# An antibody Fv against a Paenibacillus DUF5659 protein

The Fv covers a patch of the DUF5659 domain-containing protein from Paenibacillus where helices bearing leucines and aromatic side chains meet a loop and strands rich in charged residues.

Target: MNMMEEEYLKYICDINLVSYLLLNGLEYRETRINPTNNKLQFYFERSEYLNELIEQFKSSPFKQFSRYQNQVKKVLHTMKR

Starting Fv: VH: QVQLVQSGAEVKKPGASVKVSCKASGYTFLFYVINWVRQAPRQGLEWMGMIATLTGITRYAQKFKDRVTMTRDTSTSTVYMELSSLRSEDTAVYYCARQSIDLPKGYSYFYWGQGTLVTVSS VL: DIVMTQTPLSLSVTPGQPASISCRSSESHLYEYVKDQLYWYLHKPGQPPQLLIYLVSNRASGVPDRFSGSGSGTDFTLKISRVEAEDVGVYYCMQIYAALVTFGGGTKVEIK

A model of the two together, with the target as the first chain:
């Protein structure tokens, strides 16, 4: 992403945050694959609304849901052994 | 079936307020934002704003921000739009619309209510 | 706020003839780096708006192939290759940016 593009777009990799944004009416405009680590990047238009939602997500039930989900995934992985 | 059923037509005098309801059924109310759009007989379509039903957060078009309030009641799956300080130019059909996203294709589409005629006359 | 300007304001077309409607956005710098969330709607009195075109050029389900969209940046066009009686109504371009929705002023299409 070039410097001019960075002024108008922000990418997000956390799929839980992306899902939260979608639930609140913000849509990503495109996806790109980071060539270094092959992870998906979701590009959103920069706005005050985007910043507000990112901040709210940090203390939302959806953030805690994500944390528990990751812990449950670790339990499942351990049990497969 | 997704349905948005709006309250009936209203006649108001200048300076009054109007509150239009939009009752949703056929889907999970908290999963989708609701937009409000109006059309005056001689004017174009105008987006008034939206409400995220999950959080109650609203966004309003600049033209209406000082006069519009959108709320929701999650227990009845109903969204409300209230417009205050009515003028004759606020005479319009008011639509609520559920915004849906086709994620694979990356675009939005709407399910519309039937519209509510609000007439402002002296 | 973004302003969407449509031309012409009205269009009177002989049945079977083509029609062309233009839509211009006020914010050229903003759209240079943003994917075009540009839509075309047909609105007939007593009905909700009907989606014709999404993402500049894609026809919505059930929309006849005589409708086509094109454009990029700030300039967009809807074309109807052969106008029919059922195409009468007011056409709107619409754009979504950061959850804000903006409609153009509309173009009334009539049969003469």
């Amino acid at each position: 992403m070039n410097m001019m593009e960075e002024e108008y777009l922000k990418y997000i990799c956390d799929i839980n945050l992306v899902s939260y944004l979608l639930l609140n009416g913000l849509e990503y405009r495109e996806t790109r694959i980071n060539p270094t680590n092959n992870k998906l990047q979701f590009y959103f238009e920069r706005s005050e609304y985007l910043n507000e939602l990112i901040e709210q997500f940090k203390s939302s039930p959806f953030k805690q849901f994500s944390r528990y989900q990751n812990q449950v995934k670790k339990v499942l992985h351990t049990m497969k052994r | 079936q997704v349905q948005l059923v709006q309250s009936g037509a209203e006649v108001k005098k200048p300076g009054a307020s109007v509150k239009v309801s939009c009752k949703a059924s056929g889907y999970t109310f908290l999963f989708y934002v609701i937009n409000w759009v109006r059309q005056a007989p001689r004017q174009g379509l105008e987006w008034m704003g939206m409400i995220a039903t999950l959080t109650g957060i609203t966004r309003y078009a600049q033209k209406f921000k000082d006069r519009v309030t959108m709320t929701r009641d999650t227990s009845t799956s109903t969204v409300y739009m209230e417009l205050s300080s009515l003028r004759s130019e606020d005479t319009a059909v008011y639509y609520c619309a559920r915004q849906s996203i086709d994620l694979p294709k990356g675009y939005s589409y709407f399910y519309w209510g039937q519209g509510t005629l609000v007439t402002v006359s002296s | 706020d973004i302003v969407m300007t449509q031309t012409p304001l009205s269009l009177s077309v002989t049945p079977g003839q083509p029609a062309s409607i233009s839509c211009r956005s006020s914010e050229s710098h903003l759209y240079e780096y943003v994917k075009d969330q540009l839509y075309w709607y047909l609105h007939k009195p007593g009905q909700p708006p009907q989606l014709l075109i999404y993402l500049v050029s894609n026809r919505a389900s059930g929309v006849p192939d005589r409708f086509s969209g094109s454009g990029s940046g700030t300039d967009f066009t809807l074309k109807i290759s052969r106008v029919e009686a059922e195409d009468v109504g007011v056409y709107y371009c619409m754009q979504i940016y950061a959850a804000l929705v903006t409609f153009g002023g509309g173009t009334k299409v009539e049969i003469k």

Numbering is sequential along each chain; binder residues carry VH or VL, and unlabelled residues are the target's. At the start, CDR-H2 lies over Leu23, Asn24, Tyr49 and Phe62, while CDR-H3 meets Leu22, Glu27 and Tyr28. CDR-L1 reaches Tyr8 and Arg29, and CDR-L3 reaches Glu45 and Tyr49.

All structures and binding effects here are computed, not measured, and may be mistaken. Each step mutates the template, the best design so far, and is compared with it.

## 1. VL K35G

VL K35G in CDR-L1 is predicted to be tolerated, without gain. The lysine only grazes Arg29 and glycine makes no lasting contact, so there seems little to lose. The starting Fv remains the template.

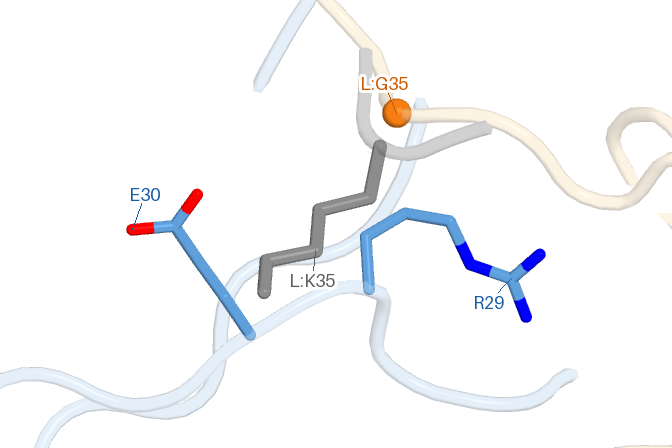
VL K35G near Arg29 and Glu30, with the old side chain gray, the new one orange and target residues blue. These views use one predicted model apiece and draw its polar contacts as dashes; the text follows the consensus of the predictions, so the two can differ.

## 2. VH R59A

VH R59A in CDR-H2 ranks level with the template and is not kept. Arginine rests against Tyr49, which alanine hardly reaches. Nearby VH Ile57 gains contact with Gln56, perhaps offsetting the loss.

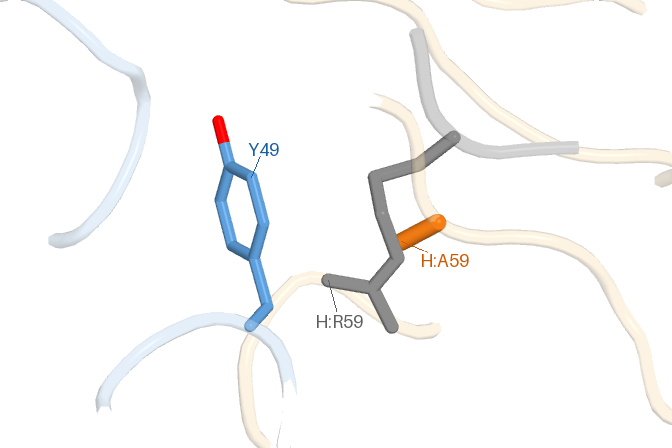
VH R59A beside Tyr49.

## 3. VL Y33H

VL Y33H in CDR-L1 is expected neither to help nor to hurt, so tyrosine stays. It lies against Met4, Glu5 and Tyr8, whereas the smaller histidine only brushes Glu5 and Glu30. This packing near the target's N-terminus appears dispensable.

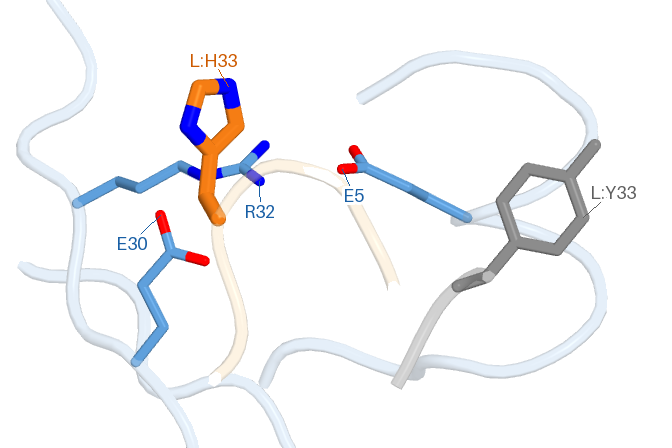
VL Y33H with Glu5, Glu30 and Arg32, the old binder superposed on the new pose.

## 4. VH I57F

With VH I57F in CDR-H2, predicted affinity is about the same, and the template stands. Isoleucine skims Tyr49, Leu53 and Gln56, while phenylalanine settles against the last two. Closer packing here apparently adds little.

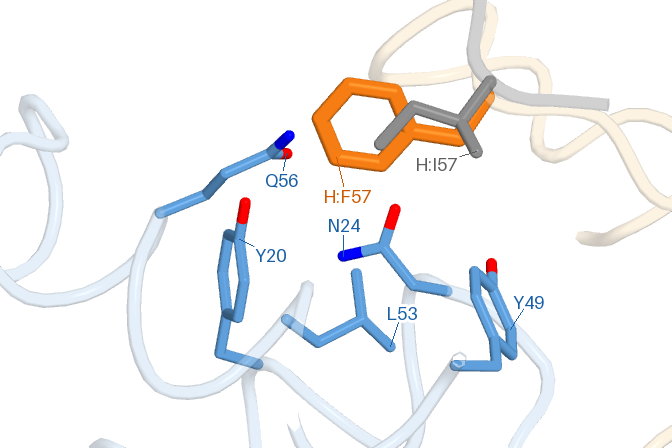
VH I57F among Tyr20, Asn24, Tyr49, Leu53 and Gln56.

## 5. VH I101F

VH I101F in CDR-H3 is expected to enhance affinity and enters the template. Isoleucine leans on Glu27 alone, but phenylalanine spans Leu22, Glu27 and Tyr28, and VH Leu103 gains a backbone hydrogen bond to Tyr28. The broad ring probably covers more nonpolar surface and helps seat the loop.

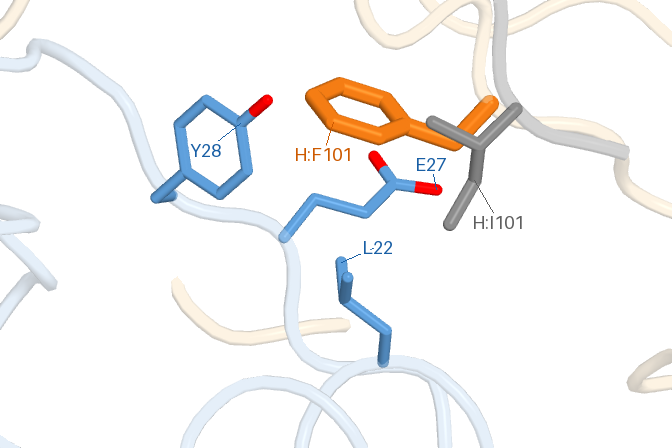
VH I101F with Leu22, Glu27 and Tyr28.

## 6. VH Y32H

VH Y32H in CDR-H1 ranks higher and is carried forward. Neither ring holds a steady contact with the target, and elsewhere VL Val34 loses its packing against Glu45. The contacts do not explain this gain.

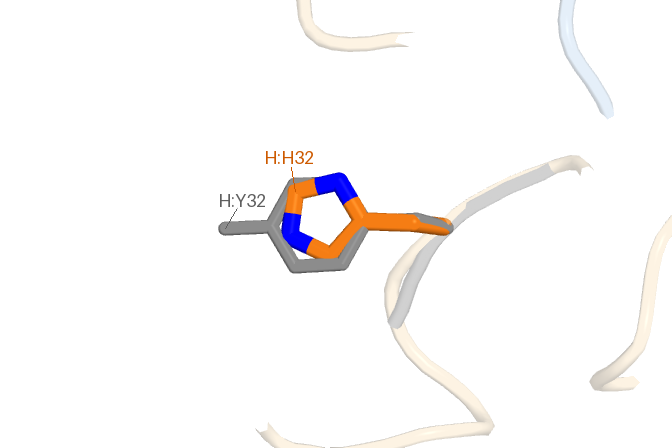
VH Y32H, with no target residue close enough to draw.

## 7. VH T55N

VH T55N in CDR-H2 is expected to hurt and is dropped. Threonine hydrogen-bonds to Asn24, and the asparagine amide adds bonds to Tyr20 and Gln56. In CDR-H3, VH Leu103 gains packing against Leu22 and Tyr28, but VH Gln99 loses its hydrogen bond to Glu27 and VH Phe101 leaves Tyr28. Those losses may outweigh the new polar bonds, which must also compete with water.

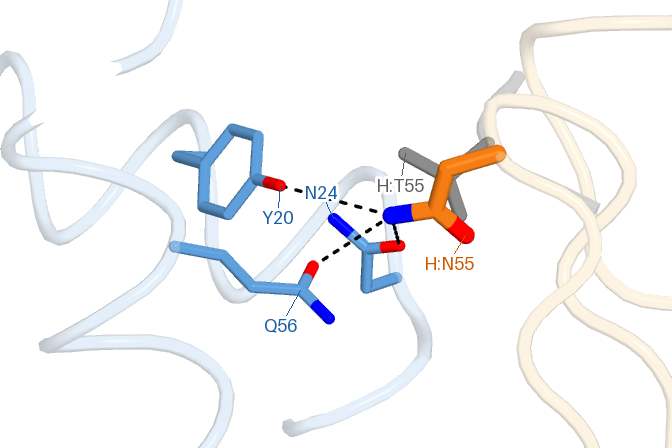
VH T55N with Tyr20, Asn24 and Gln56.

## 8. VH I57H

VH I57H is predicted to be neutral, leaving the template unchanged. In this template the CDR-H2 isoleucine contacts Tyr49; histidine also reaches Leu53 and Gln56, hydrogen-bonding to the latter. As with phenylalanine, extra contact along this helix brings no evident benefit.

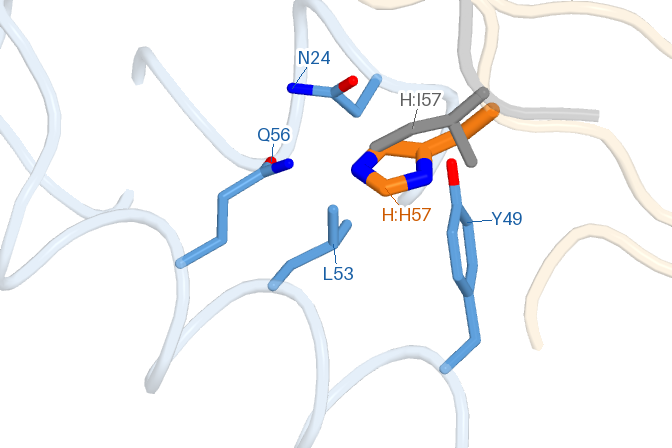
VH I57H with Asn24, Tyr49, Leu53 and Gln56.

## 9. VH A52K

VH A52K in CDR-H2 is predicted to be severely damaging, and alanine stays. Its methyl sits directly against Asn24, while the lysine variant cannot be placed reliably on the target. A long, charged side chain probably has no room here, though its contacts cannot be read.

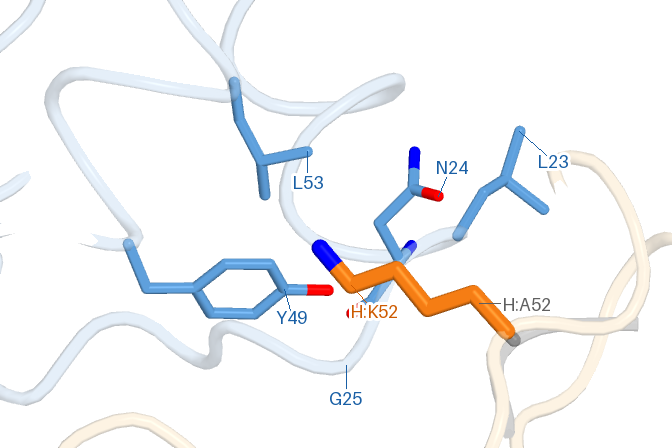
VH A52K superposed on the earlier design's pose, with Leu23, Asn24, Gly25, Tyr49 and Leu53.

## 10. VH S100G + VH S108G

The CDR-H3 pair VH S100G + VH S108G is expected to reduce affinity and is set aside. VH Ser100 grazes Glu27 and VH Ser108 hydrogen-bonds to it; neither glycine keeps a contact. VH Gln99 also loses its bond to Glu27, and VH Phe101 comes off Glu27 and Tyr28.

New packing by VH Ile57 on Gln56 and VH Leu103 on Leu22, plus a hydrogen bond from VH Tyr107 to the Leu22 backbone, does not compensate. A lost hydroxyl partner for the carboxylate and a floppier loop are plausible causes, but the two mutations cannot be separated.

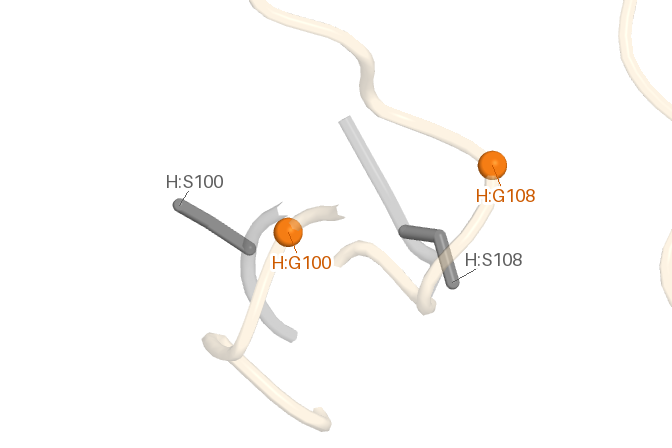
VH S100G + VH S108G, the old binder superposed on the new pose, with no target residue close enough to draw.

## 11. VH L54F

VH L54F in CDR-H2 ranks about even, so leucine remains. Leucine touches both Leu23 and Phe62, while phenylalanine keeps only Phe62. Contact between the two aromatic rings may make up the difference.

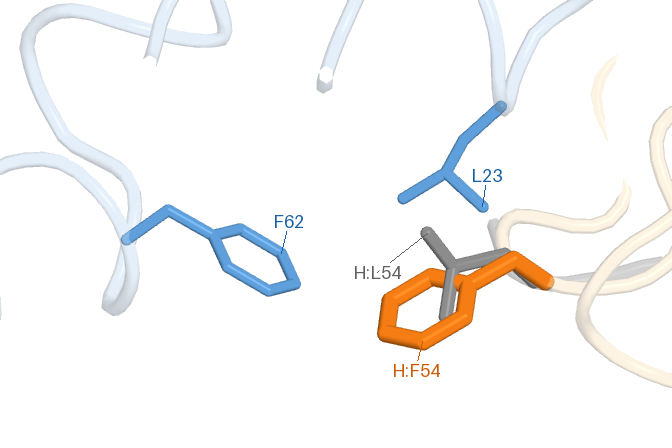
VH L54F beside Leu23 and Phe62.

## 12. VH F31D + VL H29R

Together, VH F31D + VL H29R are expected to give a stronger binder, which becomes the template. In CDR-H1, aspartate only brushes Leu23, as phenylalanine does. In CDR-L1, histidine's packing against Tyr8 gives way to a glancing contact between arginine and Glu45.

Elsewhere, VH Leu103 gains packing against Tyr28, VL Lys35 makes a backbone hydrogen bond to Arg29, and VL Tyr97 bonds to the Arg46 backbone, while VL Ala98 loses its backbone bond to Glu45. The benefit may come from this resettling or from charge attraction near Glu45; neither mutation can be credited alone.

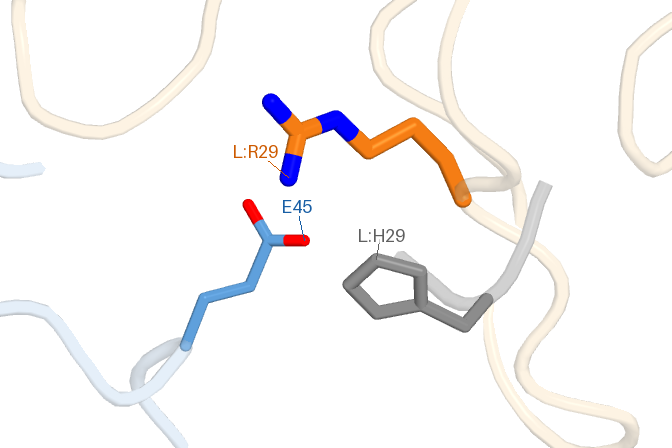
VL H29R near Glu45, the old binder superposed on the new pose.

## 13. VH Q99H + VL Q37Y

VH Q99H + VL Q37Y is predicted to be tolerated but no better, and is not adopted. Histidine in CDR-H3 preserves glutamine's hydrogen bond to Glu27, and tyrosine in CDR-L1 lies against Arg29 as glutamine does. Each replacement seems to do its predecessor's job.

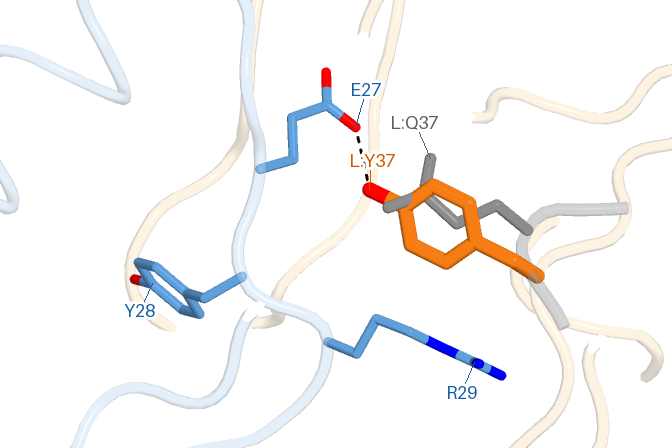
VL Q37Y with Glu27, Tyr28 and Arg29.

## 14. VH R59M + VL D36E

VH R59M + VL D36E ranks far lower and is discarded. Methionine retains arginine's contact with Tyr49, but glutamate in CDR-L1 loses aspartate's light touch on Arg29. The pose shifts, breaking the backbone bond from VL Lys35 to Arg29 and lifting VL Ala99 off Gly25. Since alanine is tolerated at VH position 59, the longer acid may be disturbing CDR-L1, although that comparison uses an earlier template and VL D36E is never tested alone.

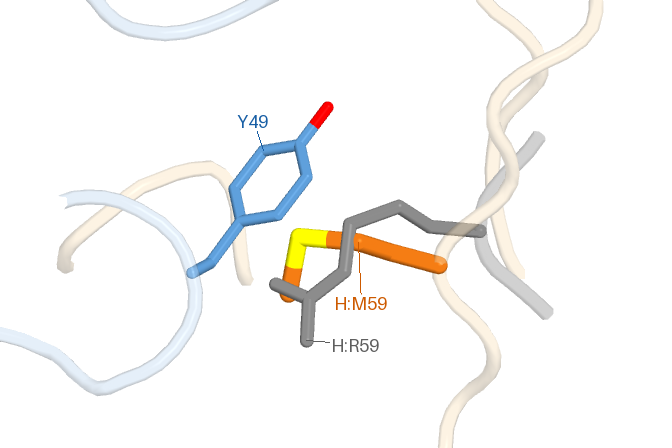
VH R59M beside Tyr49.

## 15. VH L54Y + VH R59V

With VH L54Y + VH R59V in CDR-H2, the Fv is expected to be a weaker binder, and the template holds. Tyrosine keeps the contacts with Leu23 and Phe62, and valine the one with Tyr49. VH Val33 gains Gly25, and VL Arg29 packs against and hydrogen-bonds to Tyr8. However, VH Leu103 loses packing on Tyr28, VL Lys35 its bond to Arg29, and VL Ala99 its contact with Gly25. The last two losses echo step 14 and may matter, but cannot be assigned to either mutation.

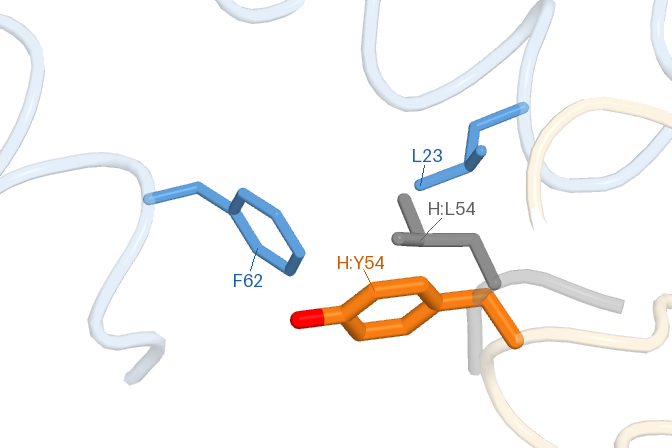
VH L54Y beside Leu23 and Phe62.

## The best design and what the target wants

The best design carries VH F31D + VH Y32H + VH I101F + VL H29R. It ranks far higher than the start, and its interface is predicted with confidence.

Final Fv: VH: QVQLVQSGAEVKKPGASVKVSCKASGYTFLDHVINWVRQAPRQGLEWMGMIATLTGITRYAQKFKDRVTMTRDTSTSTVYMELSSLRSEDTAVYYCARQSFDLPKGYSYFYWGQGTLVTVSS VL: DIVMTQTPLSLSVTPGQPASISCRSSESRLYEYVKDQLYWYLHKPGQPPQLLIYLVSNRASGVPDRFSGSGSGTDFTLKISRVEAEDVGVYYCMQIYAALVTFGGGTKVEIK

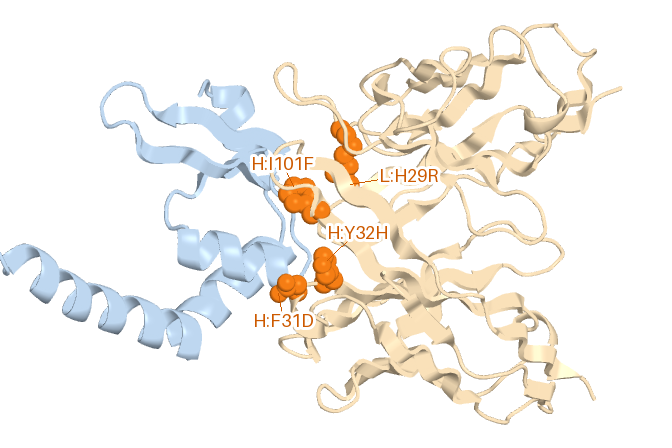
The final complex, with the target pale blue, the binder pale orange and side chains that differ from the start as orange spheres.

The predictions favor a close fit to the stretch from Leu22 to Arg29. That means an aromatic ring at VH 101, VH Leu103 against Tyr28, and hydrogen-bond donors for Glu27 at VH 99 and VH 108. Asn24 is better served by a small VH Ala52 and by VH Thr55 than by the alternatives tried. Histidine at VH 32 and the pair VH Asp31 and VL Arg29 are also favored, despite little direct contact.

At VH 54, leucine or phenylalanine suits the hydrophobic patch around Phe62, and VH 57, VL 33 and VL 35 tolerate the replacements tried. The predictions argue against a long, charged residue at VH 52, paired glycines at VH 100 and VH 108, and combinations that loosen the VL contacts with Arg29 and Gly25. Added contacts elsewhere do not appear to repay a weaker hold on this central stretch.